# Designing a minibinder against an Actinomycetota histidine kinase

The target is a histidine kinase from Actinomycetota, possibly just one domain of it.

Target sequence: MLAAGGLGAAVWTLGRRSPIPVEVDVRMDGRLPEPIEVGAYYVVAEALTNAVKHAEATSIVVDIEAADEEVRIRVEDDGVGGAEFARGSGLIGLRDRVESLGGRISLQSKRGAGTLLSVELPLSPDGAALAR

Starting binder sequence: SPLREAFELLLEDFIDFLKFMRERREENGGSGSEESERVFRVIALAFMRRLRRFAEELEEEENQ

The predicted pose of the binder on its target:
């Protein structure tokens, strides 16, 4: 029996569909707010798509961690690198979506050194420690 | 081709996205908040725009 899962189960499914081997590590307790789960799903889906289109990679690692006030998503491949926020890459659209959720995105992708895409999405303002 | 493979992957991921959202909504009694619905629509549109761009790129590739 398949249990309906949170973001972790969904991301494992995305990884299994990839023609390039993907390792998935998801570290979080419980469920994320739905808008953040939706955004995180899109981040991973788009990152895998970009790796398949561009990377010539032999492996991809997806790492998701919920910590303190944010979800951190890292997608890394061992491909050719050289990715950038450029027209037609899908990465501009991805940045737009991440920023619309209040998040941040960065890209480390020197040619010959693979690509690391890093995204942080906020979980919510929680500095007041509200008890409700 | 890598372009076609990426297109097919994204298409399958969109299908799985819709299933993921349906299952999430069933867990919550069939509906989400207004904010969740808005974000769902924004992300669904992002998938669709990206898929359209892939289709355009595939057409351009065939015309060269």
């Amino acid at each position: 029996m398949l249990a309906a899962g949170g973001l972790g189960a969904a991301v494992w499914t995305l990884g299994r569909r990839s023609p390039i081997p993907v390792e998935v590590d998801v570290r979080m307790d419980g469920r994320l707010p739905e808008p953040i789960e939706v955004g995180a799903y899109y981040v991973v889906a788009e990152a895998l798509t970009n790796a398949v289109k561009h990377a010539e990679a032999t492996s991809i690692v997806v790492d998701i961690e919920a910590a303190d006030e944010e979800v951190r998503i890292r997608v890394e491949d061992d491909g050719v690198g050289g990715a950038e926020f450029a027209r037609g890459s899908g990465l501009i659209g991805l940045r737009d979506r991440v920023e619309s959720l209040g998040g941040r995105i960065s890209l480390q992708s020197k040619r010959g050194a693979g690509t690391l895409l890093s995204v942080e999405l906020p979980l919510s303002p929680d500095g007041a420690a509200l008890a409700r | 081709s890598p372009l076609r493979e990426a297109f097919e992957l994204l298409l399958e991921d969109f299908i799985d996205f819709l299933k993921f959202m349906r299952e999430r909504r069933e867990e919550n009694g069939g509906s989400g908040s207004e904010e969740s619905e808005r974000v769902f629509r924004v992300i669904a549109l992002a998938f669709m725009r990206r898929l359209r761009r892939f289709a355009e790129e595939l057409e351009e590739e065939e015309n060269q």

All structures and binding outcomes here are computed predictions, and none comes from an assay.

## Arginine 24 to lysine

Our calculations indicate that changing binder arginine 24 to lysine disfavors complex formation. Arg24, in the first helix, forms salt bridges with the target's Glu34 and Glu37 and a hydrogen bond to its Leu32 backbone. Lysine loses these while staying near the like-charged target Arg31, so positive charge alone seems insufficient. The starting design remains the current lead.

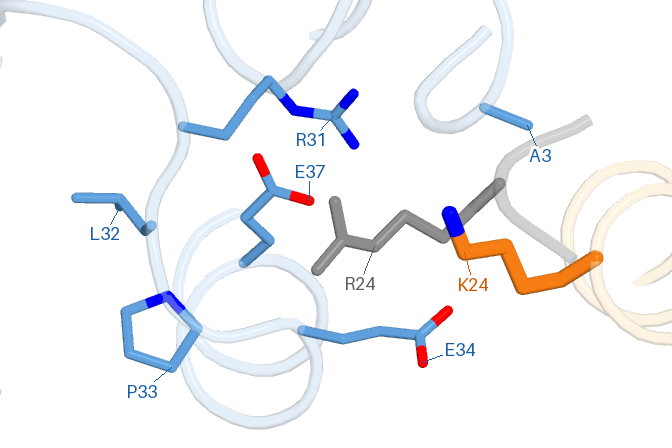
Arginine 24 to lysine near target Arg31, Leu32, Glu34 and Glu37, with the old side chain gray, the new one orange and target residues blue. Throughout, dashed lines are the polar contacts of just the one model drawn; the text follows the consensus of the predictions, so the two can differ.

## Glutamate 12 to leucine and phenylalanine 17 to threonine

Predicted binding with glutamate 12 to leucine and phenylalanine 17 to threonine worsens sharply. In the current lead, Glu12 pairs with target Arg17, and Phe17 lies against target Val38 and Tyr41. The mutant has no reliable modelled placement and is dropped. Losing the ring from a hydrophobic patch is a plausible cause, but neither mutation is tested alone.

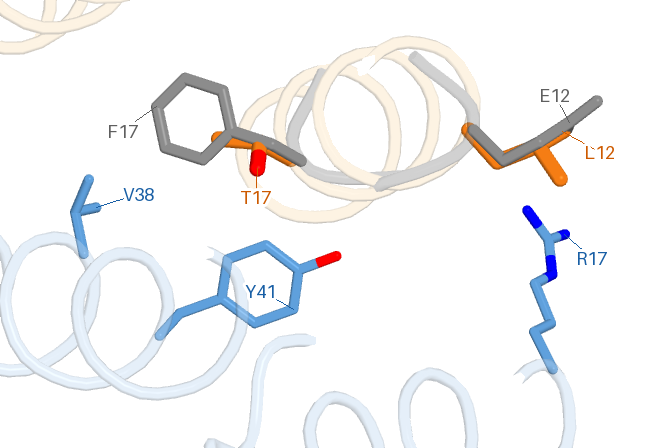
Glutamate 12 to leucine and phenylalanine 17 to threonine, with target Arg17, Val38 and Tyr41.

## Glutamate 5 to aspartate

Basically, glutamate 5 to aspartate leaves predicted binding where it is. Both acids only graze target Val52, so shortening the side chain probably has little to disturb. Glu5 stays.

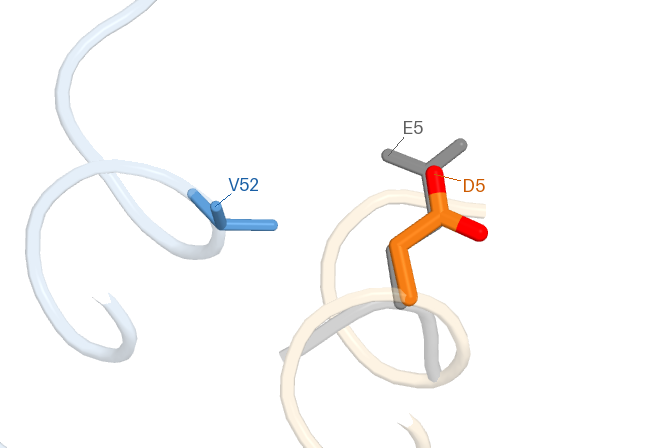
Glutamate 5 to aspartate beside target Val52.

## Glutamate 12 to glycine

The calculations indicate that glutamate 12 to glycine favors complex formation. Glycine gives up the salt bridge to target Arg17, which pairs with binder Asp13 instead. Binder Leu10 loses its packing against target Thr49, and binder Arg24 its salt bridge to target Glu34. These contacts do not readily explain the gain, though Glu12 is evidently dispensable. This mutant becomes the current lead.

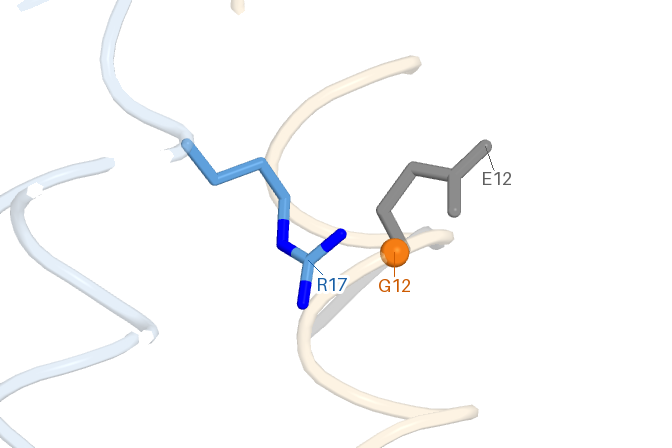
Glutamate 12 to glycine beside target Arg17.

## Glutamate 35 to tyrosine and isoleucine 43 to threonine

Predicted binding with glutamate 35 to tyrosine and isoleucine 43 to threonine improves. Both sit in the binder's second helix. Tyr35 rests on target Pro35, as glutamate did, and an aromatic ring may suit that nonpolar surface better than an acid. The smaller Thr43 keeps contact with target Val38 and Tyr42 but no longer reaches Arg97. Their separate effects are unknown, and both enter the current lead.

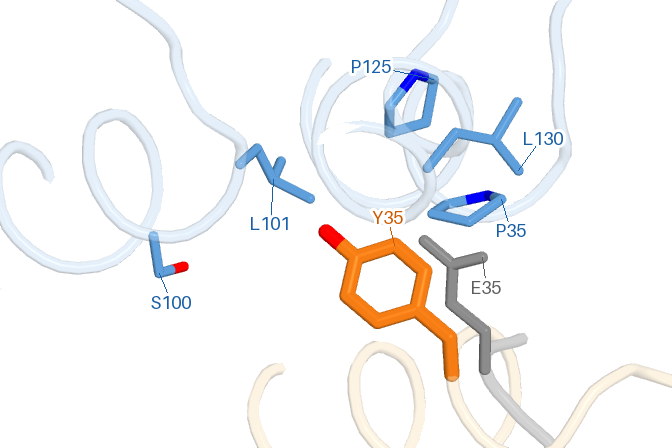
Glutamate 35 to tyrosine, with target Pro35, Leu101 and Leu130.

## Arginine 24 to tyrosine

Basically, arginine 24 to tyrosine pushes predicted binding far downward. Arg24 holds target Glu37 through a salt bridge and the Leu32 backbone through a hydrogen bond. Tyrosine cannot supply the charge, but the mutant's position on the target is too uncertain to show what it does instead. Arg24 is retained.

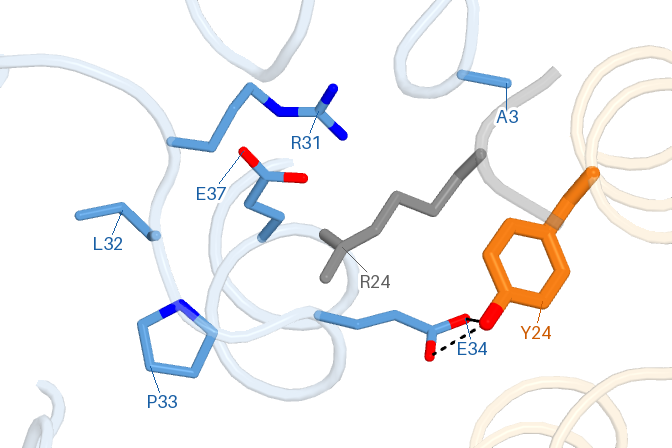
Arginine 24 to tyrosine, with target Arg31, Leu32, Glu34 and Glu37.

## Aspartate 13 to alanine and methionine 21 to isoleucine

Our calculations indicate that aspartate 13 to alanine with methionine 21 to isoleucine favors complex formation. Asp13 pairs with target Arg17 but also presses against the nonpolar Leu14 and Ala45. Alanine sheds those contacts and keeps the backbone hydrogen bond to target Tyr41, while binder Phe17 loses its own bond to that residue. Ile21 meets target Glu34 and Val38, as methionine did.

Removing a charge from nonpolar surroundings may help, although the gain belongs to the pair. Both mutations join the current lead.

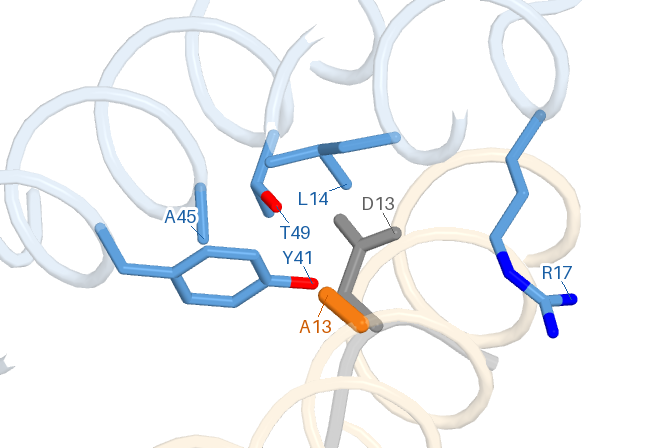
Aspartate 13 to alanine, with target Leu14, Arg17, Tyr41 and Ala45.

## Arginine 24 to glutamine and phenylalanine 54 to leucine

Predicted binding with arginine 24 to glutamine and phenylalanine 54 to leucine holds. Gln24 replaces the salt bridge to target Glu37 with a hydrogen bond, loses touch with Leu32 and Glu34, and avoids the charge repulsion from Arg31. Leu54 keeps contact with target Lys53 but not Thr49. Losses and relief may balance, and neither mutation is kept.

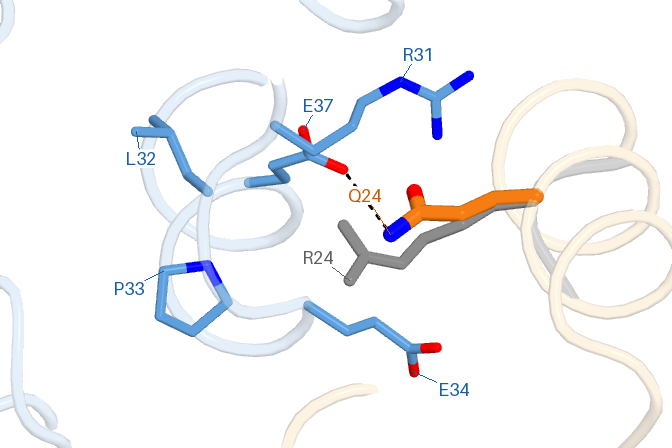
Arginine 24 to glutamine, with target Arg31, Leu32, Glu34 and Glu37.

## Serine 36 to aspartate

Basically, serine 36 to aspartate moves predicted binding neither way. Serine touches target Pro35. Aspartate also reaches target Glu34, but that puts two negative charges together, perhaps cancelling the added contact. Ser36 stays.

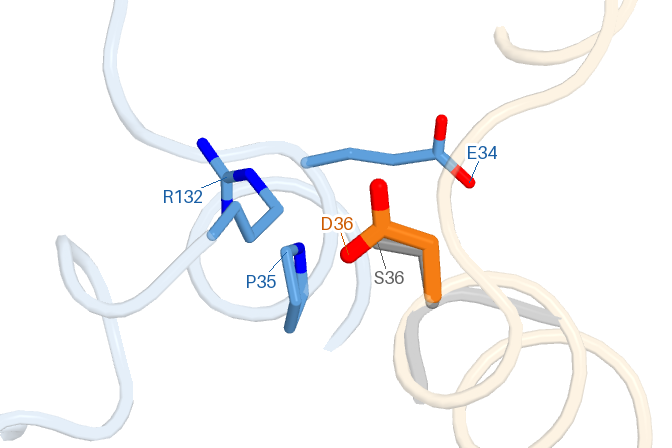
Serine 36 to aspartate near target Glu34 and Pro35.

## Arginine 24 to tyrosine alongside Ala13 and Ile21

The calculations indicate that arginine 24 to tyrosine is neutral toward complex formation in the current lead. The salt bridge is gone, but the ring lies against target Arg31, Glu34 and Glu37, and the residue hydrogen bonds to the Leu32 and Glu34 backbones. The same mutation fared far worse before Ala13 and Ile21 arrived, so its effect appears to depend on the surrounding sequence. It is not adopted.

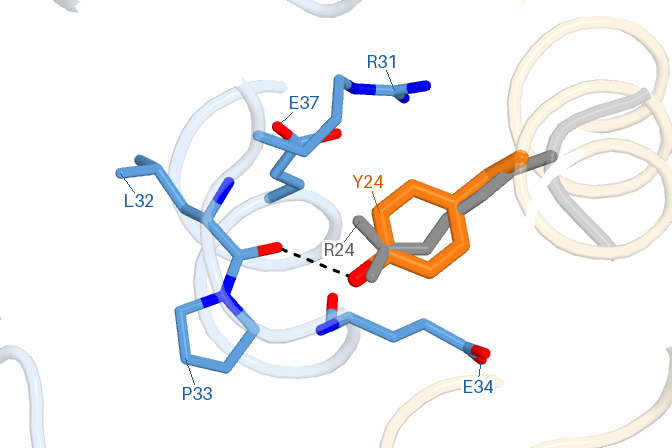
Arginine 24 to tyrosine beside target Arg31, Leu32, Glu34 and Glu37.

## Leucine 9 to phenylalanine

Predicted binding with leucine 9 to phenylalanine holds steady. Leucine nestles against target Arg17, Leu48 and Val52. Phenylalanine lets go of Val52 and spreads to Leu14, Ser18, Ala45 and Thr49. The site seems to accept either hydrophobic side chain without rewarding the larger one, and Leu9 stays.

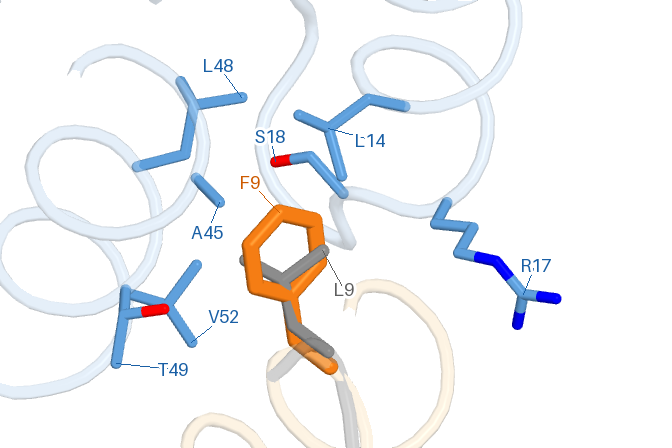
Leucine 9 to phenylalanine among target Leu14, Arg17, Leu48 and Val52.

## Alanine 6 to histidine and arginine 24 to lysine

Basically, alanine 6 to histidine with arginine 24 to lysine pushes predicted binding steeply downward. His6 meets target Val52 and Lys53, as alanine did, but binder Pro2 and Leu3 come away from Lys53, and binder Glu5 from target Pro19. Lys24 this time keeps the bonds to target Leu32 and Glu37. Histidine's bulk may lift the start of the helix, but lysine alone was unfavorable earlier, so either could contribute. Both are dropped.

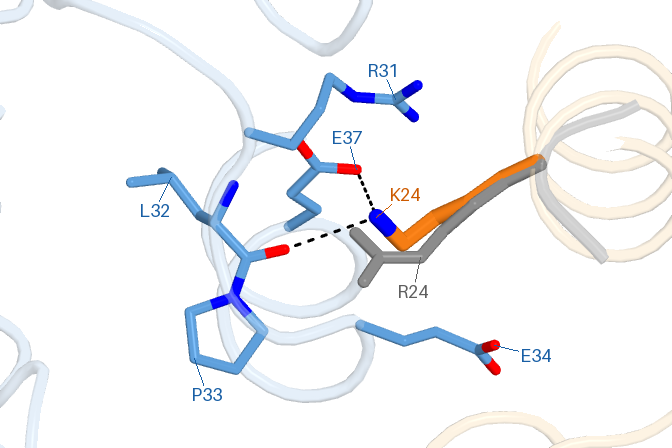
Arginine 24 to lysine, with target Arg31, Leu32, Glu34 and Glu37.

## Phenylalanine 20 to methionine

Our calculations indicate that phenylalanine 20 to methionine is neutral toward complex formation. Both side chains touch target Gly6, Ala10 and Glu37, and methionine trades Leu7 for Tyr41. A flexible hydrophobic chain apparently covers this patch about as well as a ring. The current lead keeps Phe20.

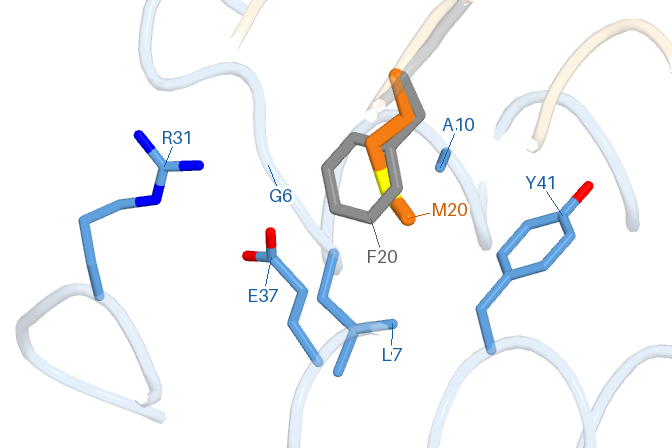
Phenylalanine 20 to methionine, with target Gly6, Leu7, Ala10, Glu37 and Tyr41.

## Leucine 10 to phenylalanine

Predicted binding with leucine 10 to phenylalanine is essentially unchanged. Leucine only brushes target Thr49, whereas the ring settles against Tyr42, Ala45, Glu46 and Thr49. Binder Ala6 loses contact with target Val52, which may offset the wider coverage. Leu10 stays.

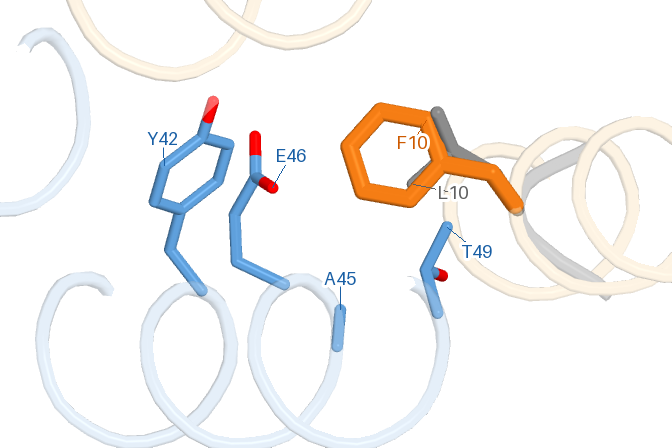
Leucine 10 to phenylalanine near target Tyr42, Ala45, Glu46 and Thr49.

## Glutamate 34 to proline

Basically, changing the binder's glutamate 34 to proline pushes predicted binding nowhere. Neither residue makes lasting contact with the target. Proline is probably tolerated because the position lies near the start of the second helix, where it disrupts little. The mutation is not kept.

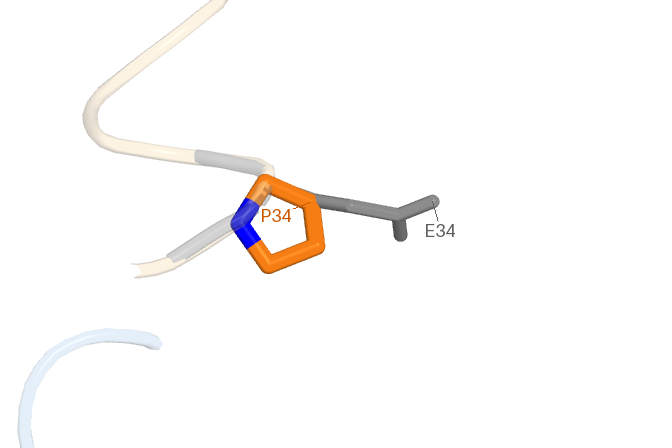
Binder glutamate 34 to proline, with no target residue close enough to draw.

## Leucine 3 to tryptophan and valine 39 to phenylalanine

The calculations indicate that leucine 3 to tryptophan with valine 39 to phenylalanine disfavors complex formation. Trp3 still leans on target Lys53. Phe39 keeps valine's contacts with target Pro35, Val38 and Leu101 and adds Gly39. However, binder Glu57 loses its salt bridge to Lys53, and binder Ala6 leaves target Val52. The extra bulk at either site may shift the binder, and both mutations are dropped.

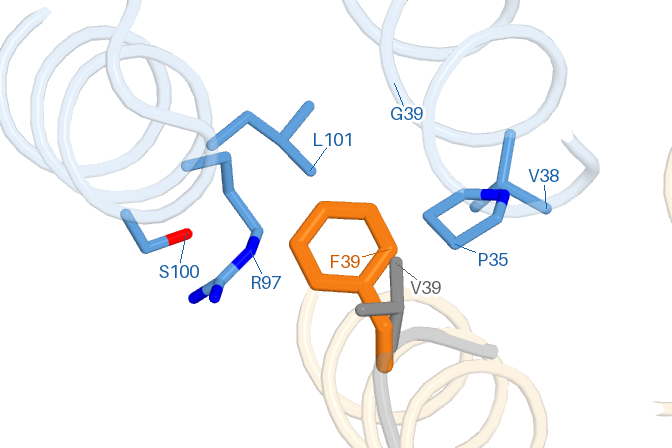
Valine 39 to phenylalanine, with target Pro35, Val38, Gly39 and Leu101.

## The final design

The best design overall is the current lead, carrying Gly12, Ala13, Ile21, Tyr35 and Thr43. Its predicted binding is far better than the starting design's, and its interface is modelled with confidence.

Final binder sequence: SPLREAFELLLGAFIDFLKFIRERREENGGSGSEYSERVFRVTALAFMRRLRRFAEELEEEENQ

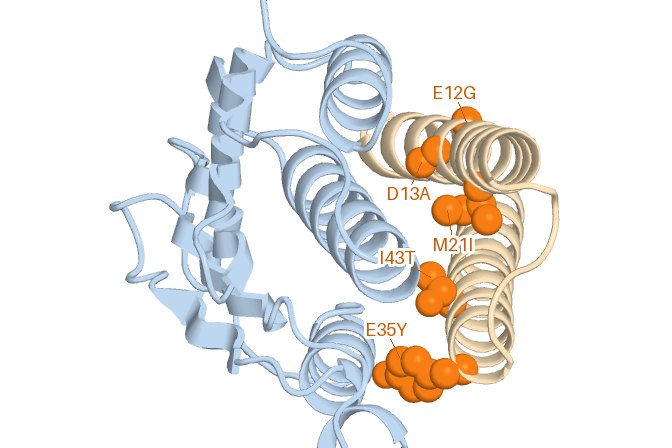
The final complex, with the target pale blue, the binder pale orange and the side chains that differ from the start as orange spheres.

## What the target wants from a binder

The predictions favor a largely hydrophobic face over the target helix bearing Val38, Tyr41, Tyr42 and Ala45, supplied by binder Phe17, Ile21, Val39, Thr43 and Phe47. Binder positions 9, 10 and 20 accept alternative hydrophobic side chains with no predicted gain. The favored designs have small, uncharged residues at 12 and 13 and tyrosine at 35 over target Pro35, although only Gly12 is tested alone.

Around that face, the modelled complex pairs opposite charges: binder Asp16 with target Arg17, Arg24 with Glu37, Arg25 with Glu34, Glu27 with Arg31, Arg50 with Glu46, and Glu57 with Lys53. Most of these are not probed by mutation. Arginine is the most dependable choice at binder position 24, where glutamine and tyrosine only match it in the later lead.

The predictions argue against lysine at 24 and, less directly because they come from paired mutations, against shrinking Phe17 or enlarging binder positions 3, 6 and 39. Extra contacts alone are not enough to improve predicted binding.